User: The target is a Panacea domain-containing protein: MHSVLNVARYVVEHCPDLTAMKLEKLVYYCQSWALVWDGKPLFKEDFEAWANGPVCPALYKTHIHQFSISNDFLKDYQGDFDEDELETMNAVIKFYGNKNAIYLSELTHKERPWKETRGDLPLGSRSNKVIPELLMQDYYGGL
My starting antibody Fv is: VH: DVQLQESGPSLVKPSQTLSLTCSVTGDSIISFLGSWIRKFPGNRLEYMGYVDFFENTSYNPSLKSRISITRDTSKNQYYLDLNSVTTEDTATYYCANKSMRYWGQGTLVTVSA VL: DIVLTQSPATLSVTPGNSVSLSCRASQSIGDNLHWYQQKSHESPRLLIKYADTLESGIPSRFRGRGRGTRFRLSINSVETEDFGMYFCQQRRSGPATFGGGTKLEIK
Where do they meet?

Expert: Binder residues carry H: or L:, numbered sequentially along each chain; target residues have no prefix. The heavy chain covers a hydrophobic patch of W33, W37, A91, F95 and Y96, beside K94. The light chain faces acidic D80, D82, E83 and D84. All structures and outcomes here are computed predictions, with no binding measured.

User: H:N56 hydrogen-bonds to K94, while H:F32 and L:G30 make no lasting contact. Would ordering H:F32→L, H:N56→D and L:G30→R give me a better binder?

Expert: Yes, a better predicted binder, and it becomes the parent sequence. H:D56 forms a salt bridge with K94, and L:R30 with D80, D82 and E85; H:L32 stays uninvolved. Complementary charge probably helps, though no mutation is isolated.

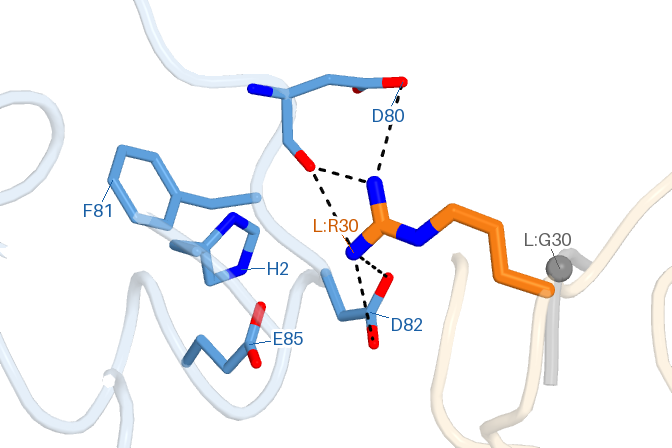
L:G30→R near D80, D82 and E85, with the old side chain gray, the new orange and target residues blue. In every panel, a dashed line is a polar contact in that particular model; the text counts only contacts that most of the models share.

User: H:F54 now rests against K94 and F95, H:S99 touches D38, and L:D31 pairs with K40 near D82. How should H:F54→Y, H:S99→K and L:D31→E rank against the parent sequence?

Expert: Far below it in predicted binding. H:Y54 loses F95, and L:E31 only grazes K40. H:K99 pairs with D38 while H:K98 loses that bridge, suggesting the lysines compete.

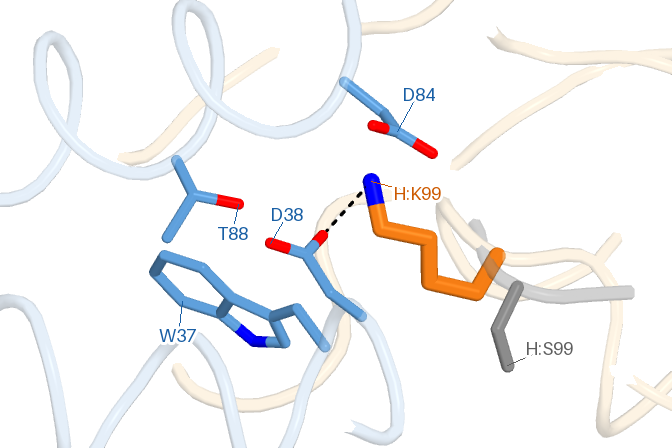
H:S99→K near W37 and D38.

User: L:R91 salt-bridges D84. What's the verdict on L:R91→H together with H:F54→Y, at the K94 and F95 contact?

Expert: Unfavorable: much weaker predicted binding. H:Y54 again loses F95, and L:H91 hydrogen-bonds to D84 without the salt bridge. A hydroxyl may suit the hydrophobic patch poorly, and mostly neutral histidine cannot match arginine's charge.

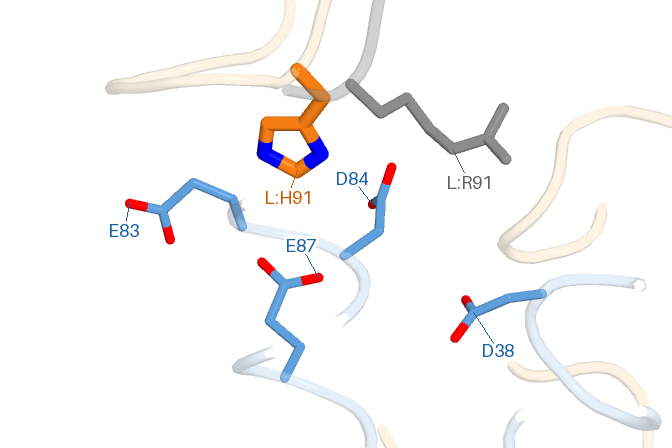
L:R91→H near E83 and D84.

User: H:I30 has no stable contact, and H:L33 leans on W37. H:I30→T with H:L33→F: good idea or bad?

Expert: Good idea: predicted affinity rises, and both carry forward. H:F33 touches W37 and A91, while H:T30 has no steady partner in this design. The larger ring plausibly fills the space better.

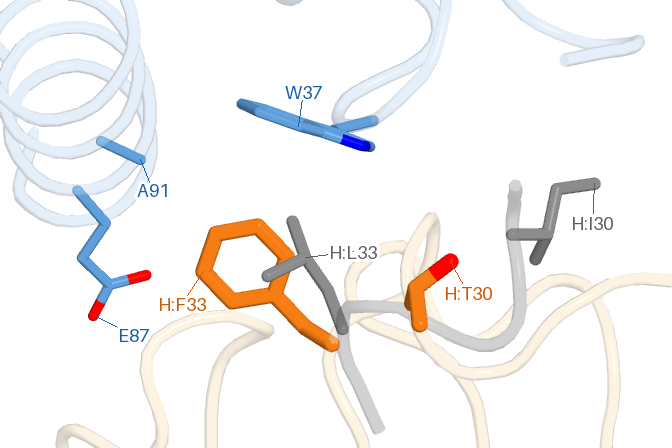
H:L33→F and H:I30→T, with W37, E87 and A91.

User: H:F54 contacts K94 and F95; H:K98 bridges D38 and E87 and hydrogen-bonds to T88 and D84's backbone. Does H:F54→L with H:K98→Y improve affinity?

Expert: No, predicted affinity is far poorer. The binder cannot be placed reliably, so its contacts are unknown. Removing a positive charge from among acids is a plausible cause.

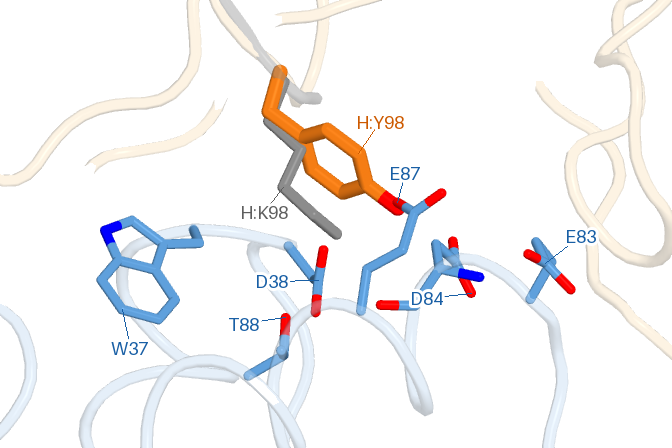
H:K98→Y laid onto the parent's pose, near D38, D84 and E87.

User: H:D52 and H:S58 currently lack steady partners, and H:S99 touches D38. Would H:D52→T, H:S58→G and H:S99→T give me a better binder?

Expert: Yes, binding is predicted to improve, making this the parent sequence. H:T52 meets W37, H:T99 keeps D38, and H:F54 regains W33 and W37 while leaving K94. Replacing a charge beside the tryptophans may let the loop settle, but the three mutations share the credit.

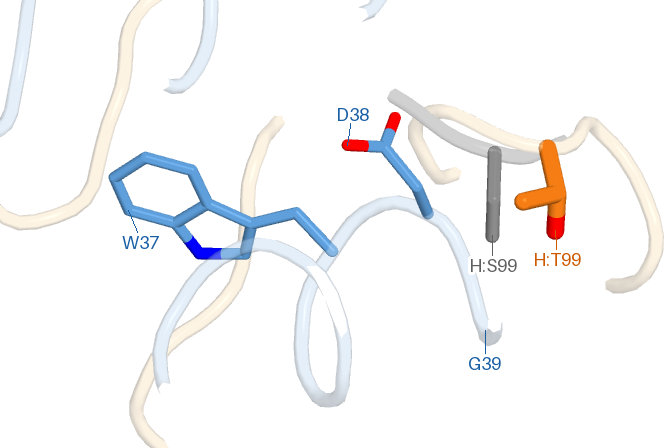
H:S99→T near W37, D38 and G39.

User: H:S31 hydrogen-bonds to the backbones of Y140, G141 and L143, and H:F54 spans the hydrophobic patch. Where does H:S31→A with H:F54→S rank?

Expert: Far below the parent sequence in modelled binding. H:A31 loses those bonds, and H:S54 reaches only F95. Both the missing hydroxyl and the missing ring probably matter.

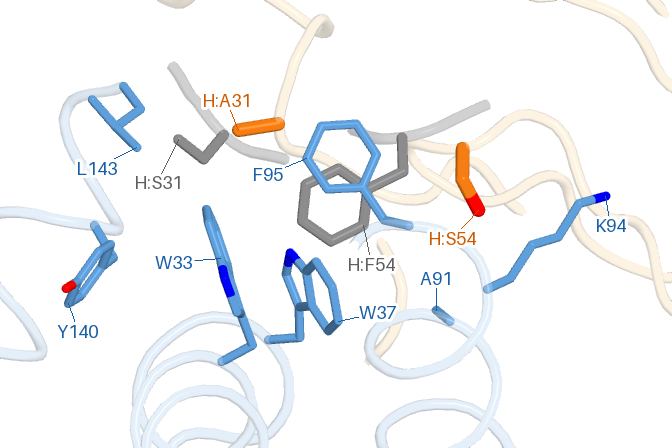
H:S31→A and H:F54→S, with W33, W37, F95 and Y140.

User: H:F33 now lies against W37 and E87, H:T99 touches D38, and L:R30 bridges D80 and D82. What's the verdict on H:F33→L, H:T99→G and L:R30→N?

Expert: Unfavorable: weaker predicted binding. H:L33 keeps only W37, H:G99 loses D38, and L:N30 just hydrogen-bonds to D80. Reduced packing and lost charge could each contribute.

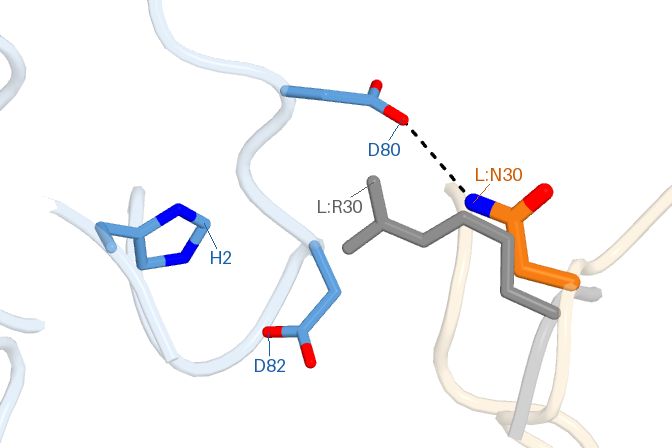
L:R30→N near D80 and D82.

User: H:F33 touches W37 and E87, H:Y50 also meets E87, and H:F53 covers W33 and L143. H:F33→T, H:Y50→E and H:F53→P: good idea or bad?

Expert: Bad idea; predicted binding drops sharply. H:T33 hardly reaches W37, H:P53 contacts W37 instead of its former partners, and H:E50 sits near E87. Lost aromatic surface and repulsion between acids are likely reasons.

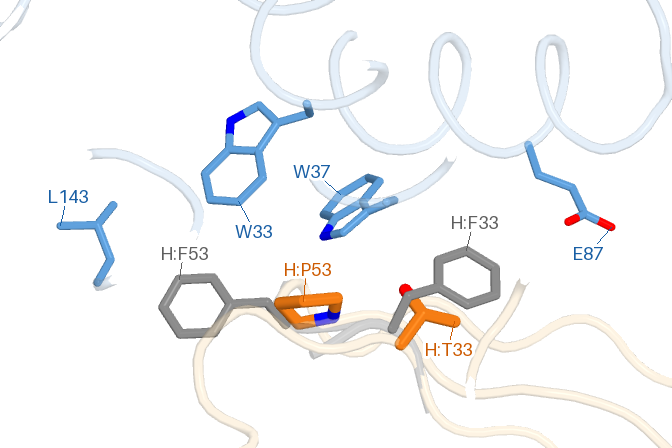
H:F53→P and H:F33→T, with W33, W37, E87 and L143.

User: H:F33 sits against W37 and E87, while H:K98 bonds with D38, D84 and T88. Does H:F33→M with H:K98→Y give better affinity?

Expert: No, far poorer computed affinity, with no dependable placement to inspect. Both designs containing H:K98→Y behave this way, which implicates the lysine without isolating it.

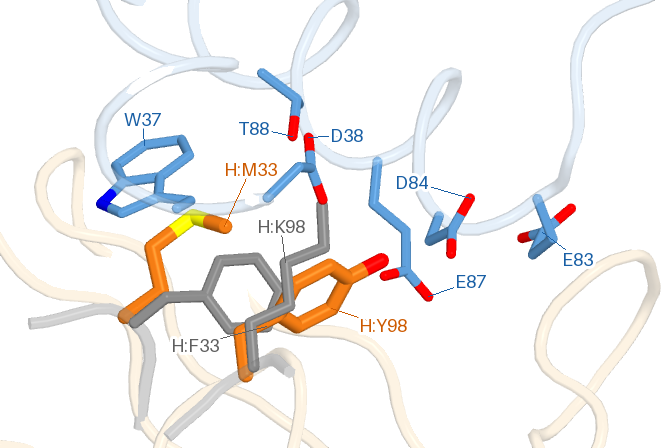
H:K98→Y and H:F33→M laid onto the parent's pose, with W37, D38 and E87.

User: Would ordering just H:F33→L and H:T99→G, at the contacts with W37, E87 and D38, give me a better binder?

Expert: No, a worse one is predicted. H:L33 again loses E87, and H:G99 loses D38. Since L:R30 remains, these two mutations suffice for a decline, probably through looser packing.

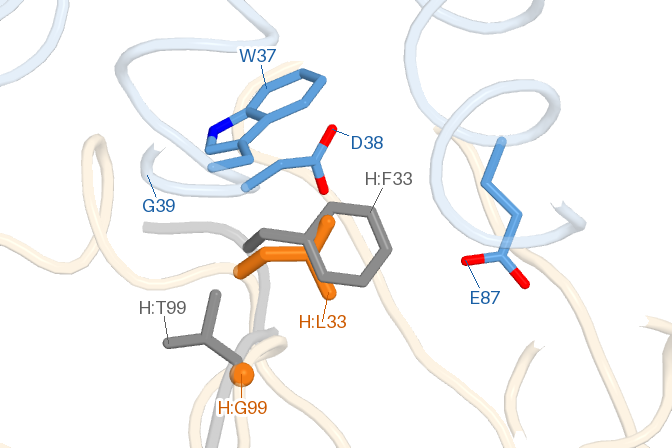
H:F33→L and H:T99→G, with W37, D38 and E87.

User: H:T99 touches D38, and L:N32 hydrogen-bonds to D82 and D84. How should H:T99→I with L:N32→S rank?

Expert: About level in predicted binding, so the parent sequence stays. H:I99 keeps D38, suggesting another branched side chain fits. L:S32 loses both hydrogen bonds and L:R30 its D82 bridge; the contacts don't explain why that costs so little.

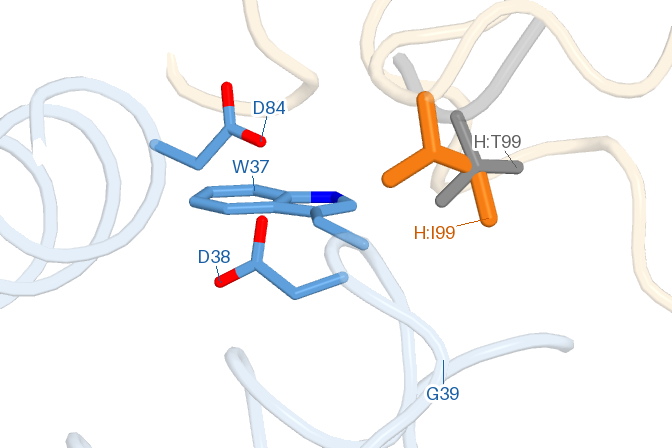
H:T99→I near W37 and D38.

User: H:F54 covers the hydrophobic patch, H:D56 pairs with K94, and L:R91 with D84. What's the verdict on H:F54→I, H:D56→F and L:R91→N?

Expert: Unfavorable: much weaker modelled binding, and the binder shifts. H:I54 touches only K94 and F95, H:F56 rests on K94, and L:N91 hydrogen-bonds to D84. Losing both salt bridges and the ring's tryptophan contacts probably adds up.

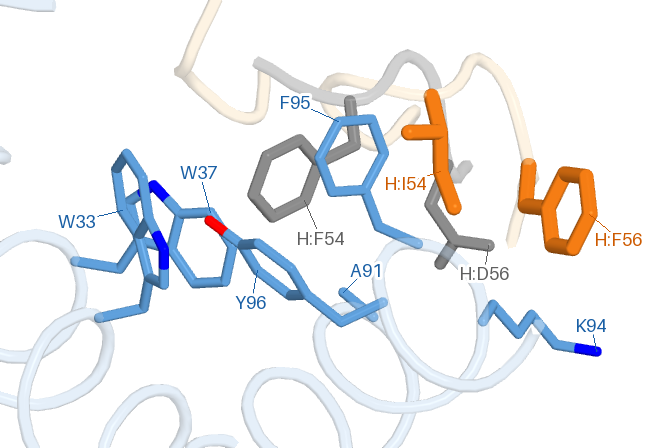
H:F54→I and H:D56→F, with W33, W37, K94 and F95.

User: H:T30 now hydrogen-bonds to L143's backbone, H:S31 to those of Y140, G141 and L143, and H:F53 meets W33 and L143. H:T30→M, H:S31→F and H:F53→I: good idea or bad?

Expert: Bad idea; expected binding drops. H:M30 disengages, H:F31 lies against W33, F95 and L143, and H:I53 touches W37. The new hydrophobic contacts apparently cannot repay the lost hydrogen bonds.

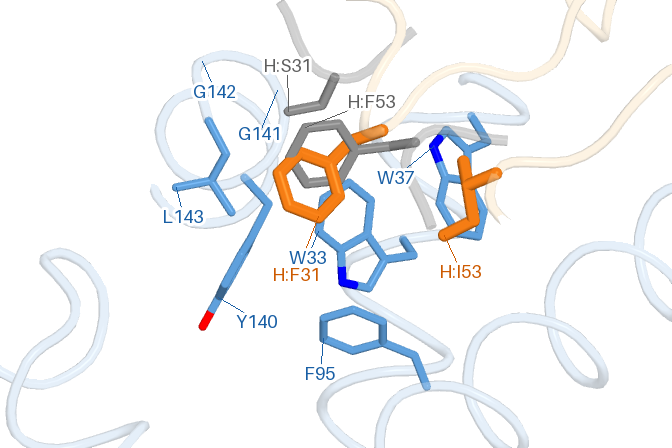
H:S31→F and H:F53→I, with W33, W37, F95 and L143.

User: H:F33 contacts W37 and E87, H:D56 touches A91 and bridges K94, and H:T99 meets D38. Do H:F33→L, H:D56→N and H:T99→S improve affinity?

Expert: No, predicted affinity is far poorer. H:L33 keeps only W37, H:N56 only A91, and H:S99 merely brushes W37. The decline exceeds that for H:F33→L with H:T99→G, suggesting the K94 bridge matters, although H:99 also differs.

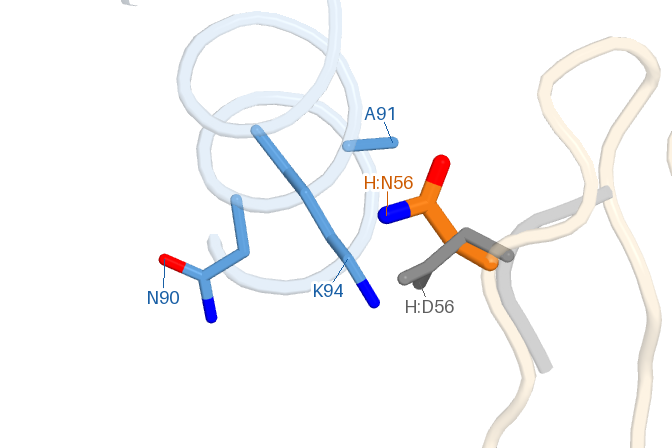
H:D56→N near A91 and K94.

User: Which design is best overall, and what does this target want?

Expert: The best carries H:I30→T, H:F32→L, H:L33→F, H:D52→T, H:N56→D, H:S58→G, H:S99→T and L:G30→R. Its predicted binding is far better than the start's, with a confidently modelled interface.
Its sequence is: VH: DVQLQESGPSLVKPSQTLSLTCSVTGDSITSLFGSWIRKFPGNRLEYMGYVTFFEDTGYNPSLKSRISITRDTSKNQYYLDLNSVTTEDTATYYCANKTMRYWGQGTLVTVSA VL: DIVLTQSPATLSVTPGNSVSLSCRASQSIRDNLHWYQQKSHESPRLLIKYADTLESGIPSRFRGRGRGTRFRLSINSVETEDFGMYFCQQRRSGPATFGGGTKLEIK

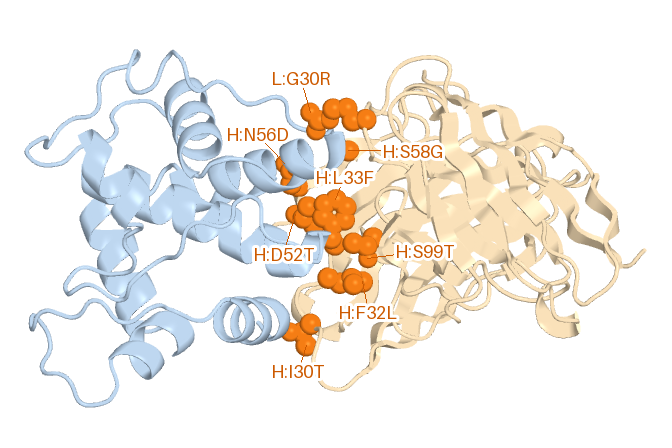
The final complex, target pale blue and binder pale orange, with side chains changed from the start as orange spheres.

The predictions favor phenylalanines at H:33, H:53 and H:54 over the patch around W33 and W37, with uncharged threonine at H:52. They favor small hydroxyl side chains at H:30 and H:31 for the target's terminal backbone, and a branched residue at H:99 against D38. Charges should be complementary: H:K98 for D38, L:R30, L:R91 and L:R92 for the acidic stretch, and H:D56 for K94.

They disfavor tyrosine at H:54 or H:98, shrinking the aromatics, an acid facing E87, and a second lysine beside H:K98. Because the mutations come in groups, each single-position preference remains an inference.